Q: What is the target?

A: A ROK family protein from an unclassified Caloramator, possibly just one domain of it. The binder is a nanobody of 121 residues.

Q: Here is the target sequence: MTIHELSLMGDERAICAINRAAEYLGLAVANLINTFNPQLIVLGGDLIDVNDYYLNGTIENAKKYALPDLYESCTIKRADTKGDAIIKGATVLVLDNLFDNI
And the starting nanobody: QVQLVESGGGSVQAGGSLRLSCAASGVTLSNYNTGWFRQAPGKQREFVAAIFEKDDGIYYADSVKGRFTITRDNAKNTMYLQMDSLKPEDTAVYYCNAVIPSPGGYIYPYWGQGTQVTVSS

In silico complex, binder last:
């Protein structure tokens, strides 16, 4: 079973790993927001693409550490299967493959 | 406050059946991923069965497939585990859980107190 499936089932190790990874990625997203003042951050990766606990945890951690005005002017979302290819402007792409090596 | 209360445990001979219940309060079970785990003496807690928040996600551990059935009664806010063809290896304390996200994005598995199942040879 994948970390994604284990987290949905309540496996404590998978949940702990997701909580810690969301804290790490959220802090990184906040640093990008504070550094670049982007309008859009697009998150991608095997786990972030499918696991809502990870996505939402990342967004909440970014909110916690980003400057409030910059956070509120920035959209953070998961990559769409095709829609994000059309997005233009100040965009930051973050790929997270942390769980590939667990 | 979230409370999960298991019931229906007991002693049974090998080949017998039991039905466990997990009654929930302070949370609506159908809004979350929920399931059953068990812990035998001297072993770590192990997965048994789960119902995902979405209607089509039911999963079983390989050791219980075809013998156990997980269901949920949303009107009673209660989850069940029907255990058939019980084996001595199924002897354990059975726990229900719900995986609940907090407002800060941290996720928590909530557990009941457990109900003992004992299967004699």
């Amino acid at each position: 079973m994948t970390i994604h499936e284990l987290s949905l089932m309540g496996d404590e190790r998978a949940i702990c790993a997701i909580n810690r990874a969301a804290e790490y990625l959220g802090l990184a997203v906040a640093n990008l927001i504070n550094t670049f003042n982007p309008q859009l951050i697009v998150l991608g990766g095997d786990l972030i693409d499918v696991n809502d606990y990870y996505l939402n945890g990342t967004i909440e951690n970014a909110k916690k550490y980003a400057l409030p005005d910059l956070y509120e002017s920035c959209t953070i979302k998961r990559a769409d299967t095709k829609g994000d290819a059309i997005i233009k402007g100040a965009t930051v792409l973050v790929l997270d493959n942390l769980f590939d090596n667990i | 406050q979230v409370q999960l209360v298991e019931s229906g445990g007991g002693s049974v001979q090998a080949g017998g059946s039991l039905r466990l219940s997990c009654a929930a309060s302070g949370v609506t079970l159908s809004n979350y991923n929920t399931g059953w785990f068990r812990q035998a003496p001297g072993k770590q807690r192990e997965f048994v069965a789960a119902i995902f928040e979405k209607d089509d996600g039911i999963y079983y551990a390989d050791s219980v497939k075809g013998r156990f059935t997980i269901t949920r009664d949303n009107a009673k806010n209660t989850m069940y585990l029907q255990m058939d063809s019980l084996k001595p290896e199924d002897t354990a304390v059975y726990y229900c859980n719900a995986v609940i996200p907090s407002p800060g994005g941290y996720i928590y598995p909530y557990w009941g107190q457990g109900t003992q199942v004992t299967v004699s040879s």
Where is the site?

A: On a mostly helical surface, where the target's L8, M9, I15 and Y53 lie among polar residues such as E12 and N19. Numbering is sequential along each chain. All structures and binding changes here are computed, not measured in the lab. Each design is compared with the template, the best design so far, and substitutions are always in the nanobody.

Q: Does N33->L, in CDR1, leave binding intact?

A: No, it is predicted to impair binding. N33 rests against target L8 and hydrogen-bonds to target Y53. Leucine is similar in size but cannot make that bond, which may be why no reliable pose emerges.

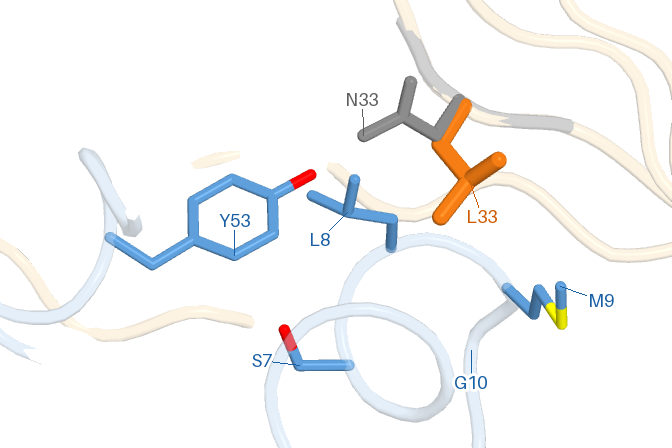
N33->L overlaid on the template's pose near L8 and Y53, with the old side chain gray, the new one orange and target residues blue. Each close-up shows one of several predicted models, with close polar atoms joined by dashes; the text counts only contacts that most of the models share.

Q: Is binding diminished with N97->S, in CDR3?

A: No, predicted binding is about the same. N97 only grazes target M9 and G10, and serine still grazes M9, so little seems at stake. The template stays.

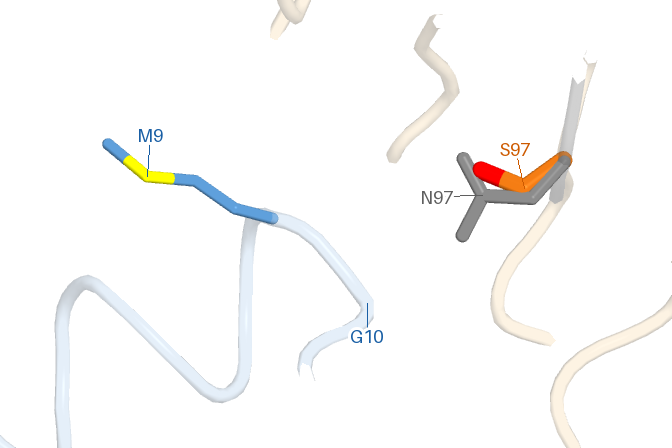
N97->S beside target M9 and G10.

Q: Briefly: N33->S and binding?

A: Impairs it, in the prediction, and the pose becomes uncertain. Serine is polar but shorter, perhaps too short to touch target L8 and reach Y53. Polarity alone appears insufficient here.

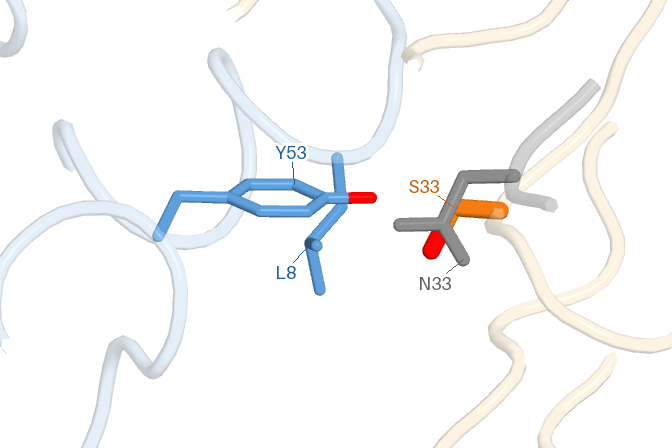
N33->S with target L8 and Y53.

Q: Does N33->K/P109->F give the target a stronger partner?

A: No, a weaker one is predicted, with no dependable pose. Long, charged lysine replaces the amide bonded to target Y53, while a bulky ring replaces the CDR3 proline lying against target E12 and I15. Either could be responsible.

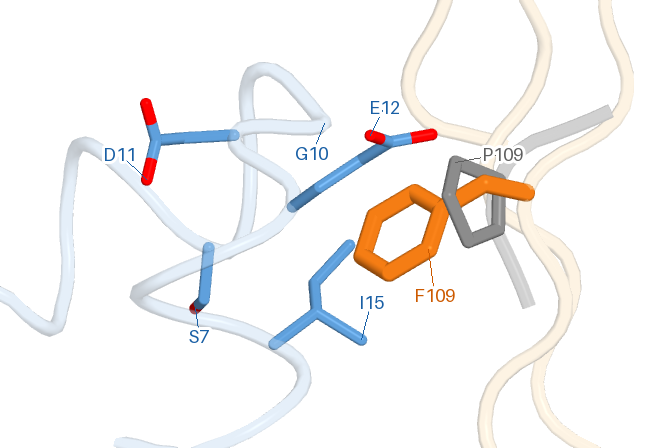
P109->F overlaid on the template's pose near target E12 and I15.

Q: In which direction does N33->I/G105->Q push binding?

A: Sharply downward in the model, with no settled pose. Isoleucine cannot hydrogen-bond to target Y53, and glutamine adds a side chain where CDR3 skims target N19, G57 and E60. Their effects cannot be separated.

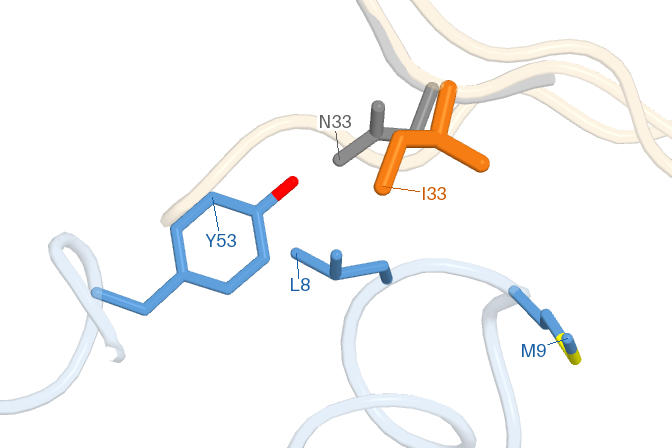
N33->I overlaid on the template's pose near target L8, M9 and Y53.

Q: Does I107->V, in CDR3, leave binding intact?

A: Yes, and it is predicted to improve it. I107 lies against target I15 and Y53, its backbone bonded to N19. With valine, one carbon smaller, the nanobody shifts and this position meets target L8 instead. Framework residues F37, Q44 and F47 pick up target D11, R13 and L6, respectively. Meanwhile N33 loses its bond to target Y53, F47 leaves M9 and V99 leaves I15. The gain may belong to the whole rearrangement. This becomes the template.

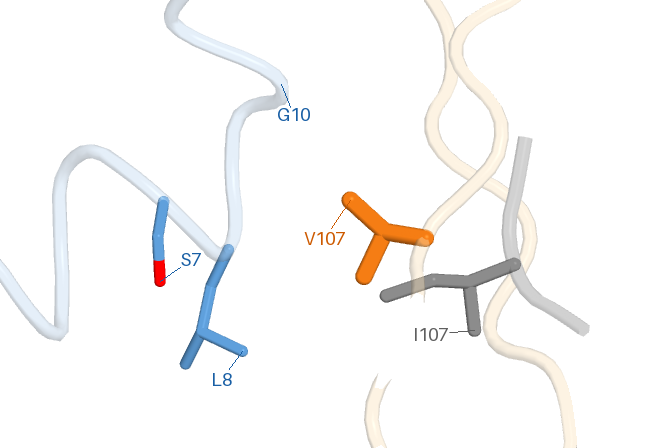
I107->V near target S7, L8 and G10, with the old binder laid onto the new pose.

Q: Is binding diminished with Y59->F/P109->W?

A: Yes, predicted binding falls. In CDR2, Y59 touches target M1 and E5, while phenylalanine keeps only M1. P109 touches just target G10, whereas tryptophan also covers L8, M9 and I15 and bonds to the L8 backbone. Elsewhere some contacts form, but F52 loses target L8, Q44 loses R13 and G104 loses a backbone bond to N56. A large ring's extra contacts need not add up to a better interface.

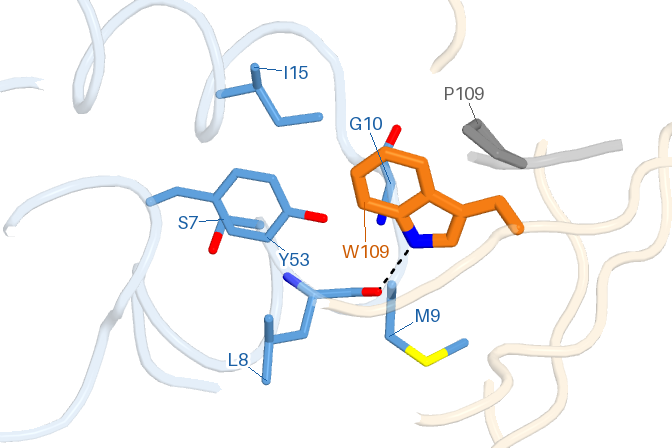
P109->W among target L8, M9, G10 and I15.

Q: Briefly: Y59->I/P109->Y and binding?

A: Impairs it severely, by prediction, leaving no credible pose. The ring against target M1 and E5 is removed, and another is introduced beside G10. Lost packing, crowding or both could explain it.

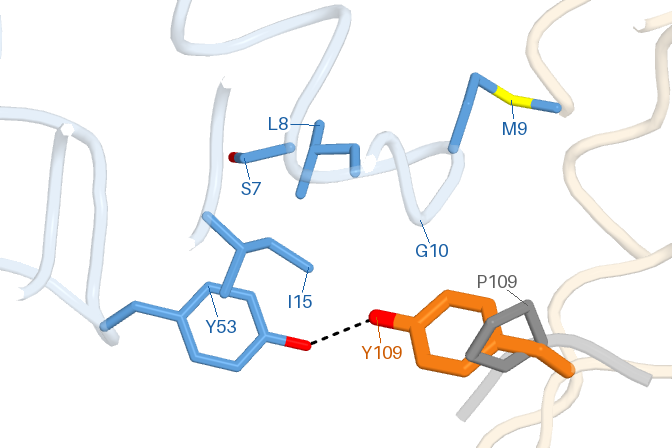
P109->Y near target L8, M9, G10 and I15.

Q: Does F52->M, in CDR2, make a stronger partner?

A: No, the model gives a weaker one. F52 spans target M1, E5, L8 and M9. Methionine keeps all but E5, so the broad, rigid ring seems to fill this spot better in this pose.

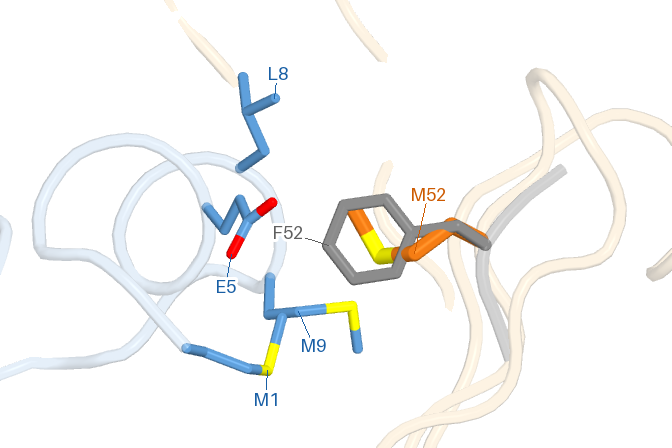
F52->M with target M1, E5, L8 and M9.

Q: Which way does Y59->S push binding?

A: Downward, as modelled. Serine retains target M1 but loses E5, and P109 comes away from target G10. All three replacements for Y59 appear in weaker designs, though only this one isolates the position. Tyrosine's reach may be what counts.

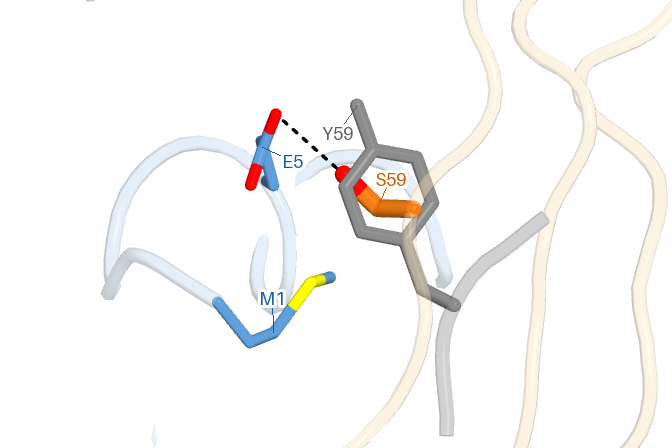
Y59->S beside target M1 and E5.

Q: Does V99->L/V107->I, both in CDR3, leave binding intact?

A: No, a large loss is predicted, and the pose is unresolved. The valines sit against target M9 and L8, respectively, and each grows by one carbon. Isoleucine at 107 has already fared worse than valine, but leucine's share is unknown.

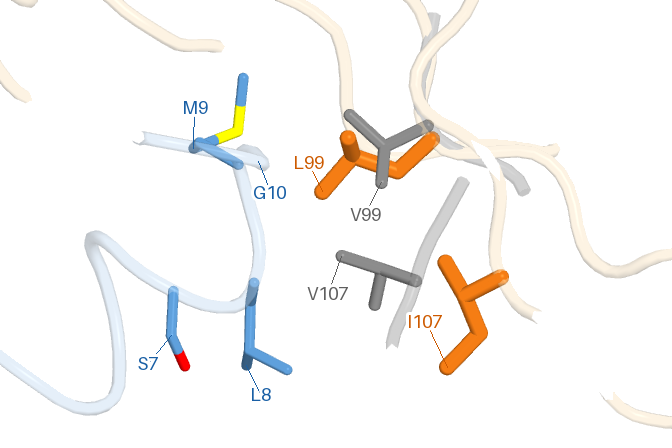
V99->L/V107->I overlaid on the template's pose near target L8 and M9.

Q: Is binding diminished with G105->M?

A: Yes, greatly, according to the prediction, with no trustworthy pose. G105 only brushes target D52 and Y53, so contacts explain little. The loop may need glycine's flexibility or lack room for a side chain.

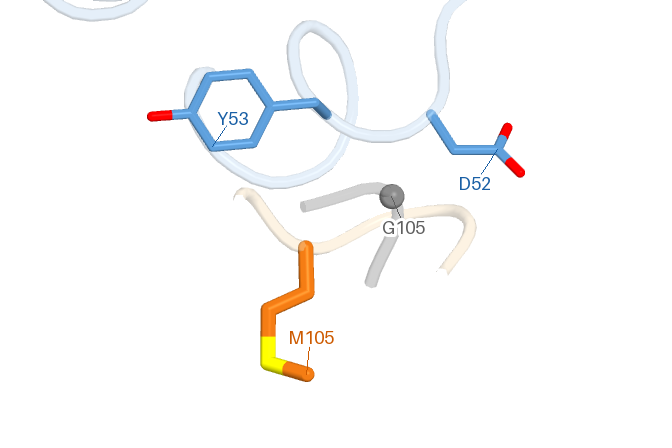
G105->M beside target D52 and Y53.

Q: Briefly: G35->N/A50->S and binding?

A: Improves it, in the model. In CDR1, G35 hardly reaches target M9, whereas asparagine packs against it and hydrogen-bonds to its backbone. In CDR2, serine touches M9 more lightly than alanine does. The pose shifts again: N33 regains target Y53, F47 moves from M1 to M9, and K54 forms a salt bridge with D52, while F37 and Q44 release D11 and R13. Both substitutions enter the template.

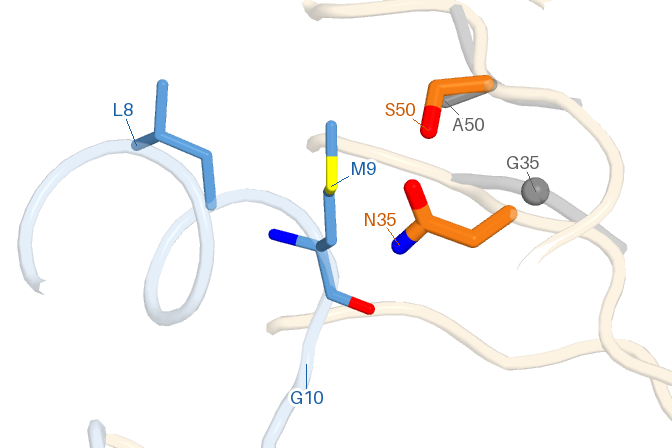
G35->N/A50->S near target L8, M9 and G10, with the old binder laid onto the new pose.

Q: Does G104->D/P109->V, both in CDR3, give the target a stronger partner?

A: Yes, a stronger one is predicted. G104 just skims target E60, while D104 hydrogen-bonds to target K64 through its own backbone, so charge pairing is not the evident cause. Valine keeps proline's packing on target E12 and I15, and N33 gains a bond to the target's L8 backbone. Neither substitution can be credited alone, and both are carried forward.

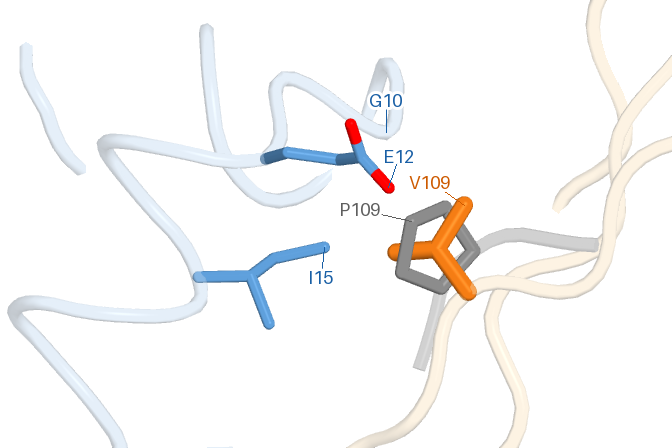
P109->V with target G10, E12 and I15.

Q: In which direction does F52->M push binding on this template?

A: Nowhere much; predicted binding stays put. F52 now touches only target L8 and M9, and methionine keeps L8. The ring has fewer partners than in the earlier pose, which may be why replacing it costs less. The template keeps F52.

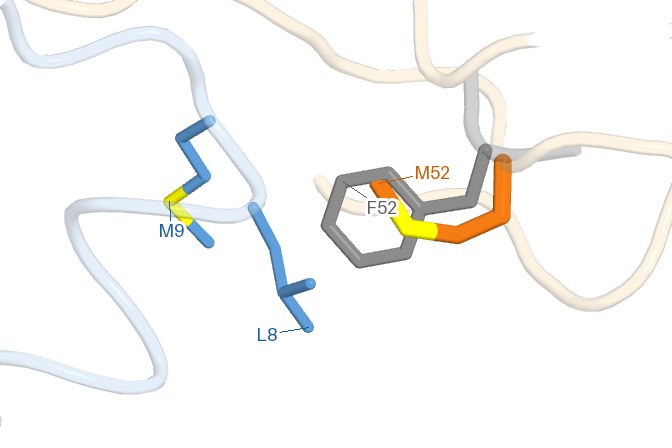
F52->M with target L8 and M9.

Q: Does N33->P/N35->L leave binding intact?

A: No, it is predicted to impair binding badly, and no convincing pose remains. These asparagines bond to target Y53 and the backbone of L8 and M9. Neither new side chain can do that, and proline may also distort CDR1.

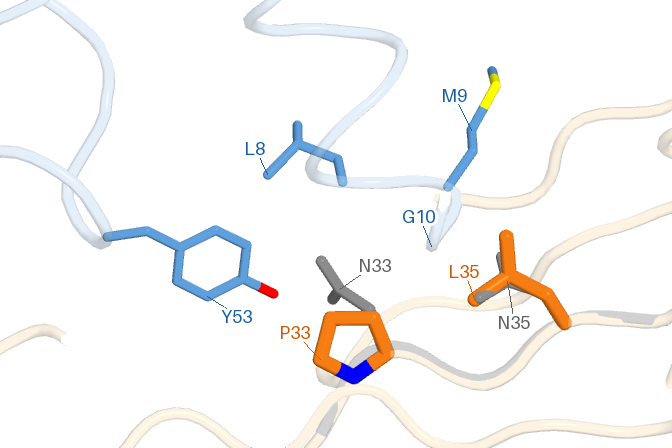
N33->P/N35->L overlaid on the template's pose near target L8, M9 and Y53.

Q: Is binding diminished with V99->N/G105->Y?

A: Yes, steeply in the model, with the pose in doubt. A polar amide replaces the valine against target I15 and Y53, and a large ring replaces the glycine passing target N19, G57, E60 and N61. Both are plausible causes.

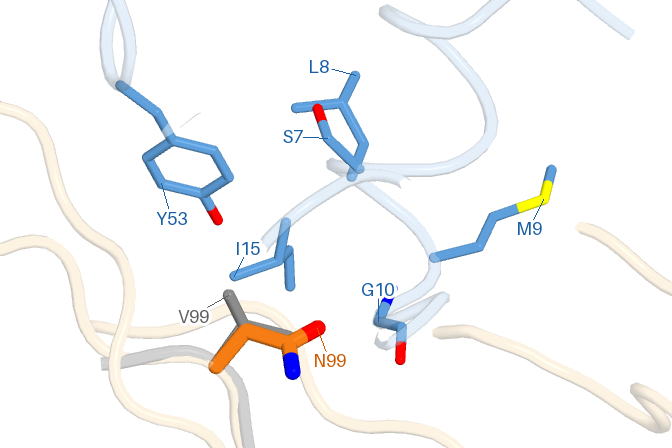
V99->N overlaid on the template's pose near target I15 and Y53.

Q: Briefly: S50->A and binding?

A: No appreciable effect is predicted. Serine grazes target M9, and alanine has no consistent contact. N97 gains a bond to the target's M9 backbone, while N33 loses its bond to L8, and V109 and W111 lose packing on E12. Since serine is dispensable here, N35 probably supplies the earlier pair's gain. The template keeps S50.

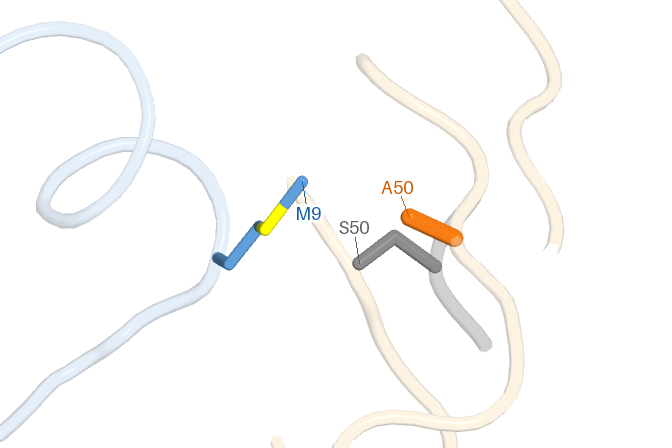
S50->A beside target M9.

Q: Does V107->Q make a stronger partner?

A: No, a far weaker one is predicted, without a reliable pose. In this template V107 lies against target I15 and Y53, its backbone bonded to N19. Longer, polar glutamine probably suits that nonpolar patch poorly.

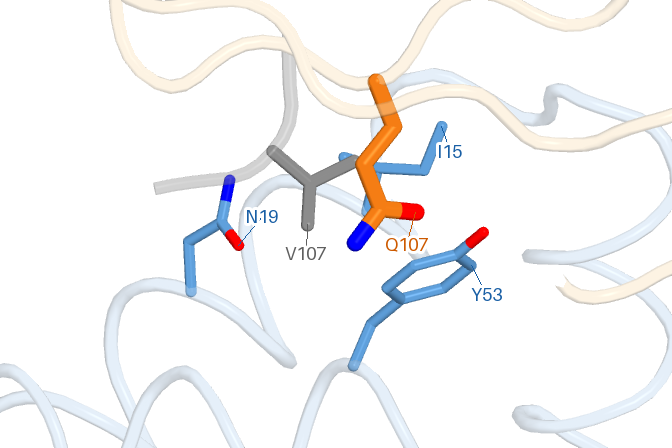
V107->Q with target I15, N19 and Y53.

Q: Which design is best overall?

A: The one carrying G35->N/A50->S/G104->D/I107->V/P109->V. It is predicted to bind far better than the starting nanobody, with a confidently modelled interface.

Its sequence is: QVQLVESGGGSVQAGGSLRLSCAASGVTLSNYNTNWFRQAPGKQREFVASIFEKDDGIYYADSVKGRFTITRDNAKNTMYLQMDSLKPEDTAVYYCNAVIPSPDGYVYVYWGQGTQVTVSS

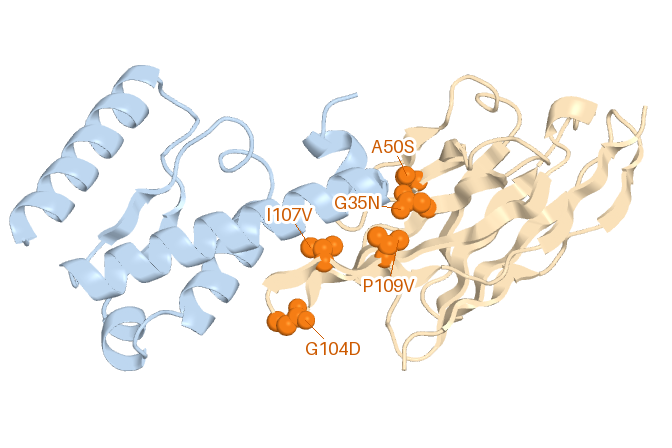
The final complex, with the target pale blue, the nanobody pale orange and side chains that differ from the start as orange spheres.

Q: What does this target want from a binder?

A: The predictions favor asparagines at nanobody positions 33 and 35, bonding to target Y53 and the backbone of L8 and M9. They favor compact nonpolar side chains in CDR3: V99, P101 and V107 against target Y53, and V99, V107 and V109 against I15. Aromatic F47, F52 and Y59 cover target M9, although methionine can serve at 52 in the final pose.

Polar links surround this core, from nanobody to target: K54 to D52, Y106 to E23, W111 to E12, and the backbones of D104 and V107 to K64 and N19. Their individual worth is untested. Positions 50 and 97 tolerate the small changes tried.

The predictions argue against replacing N33 or G105, or going larger than valine at 107. Aromatic rings at 109 and replacements for V99 also look unfavorable, though those appear only alongside other substitutions.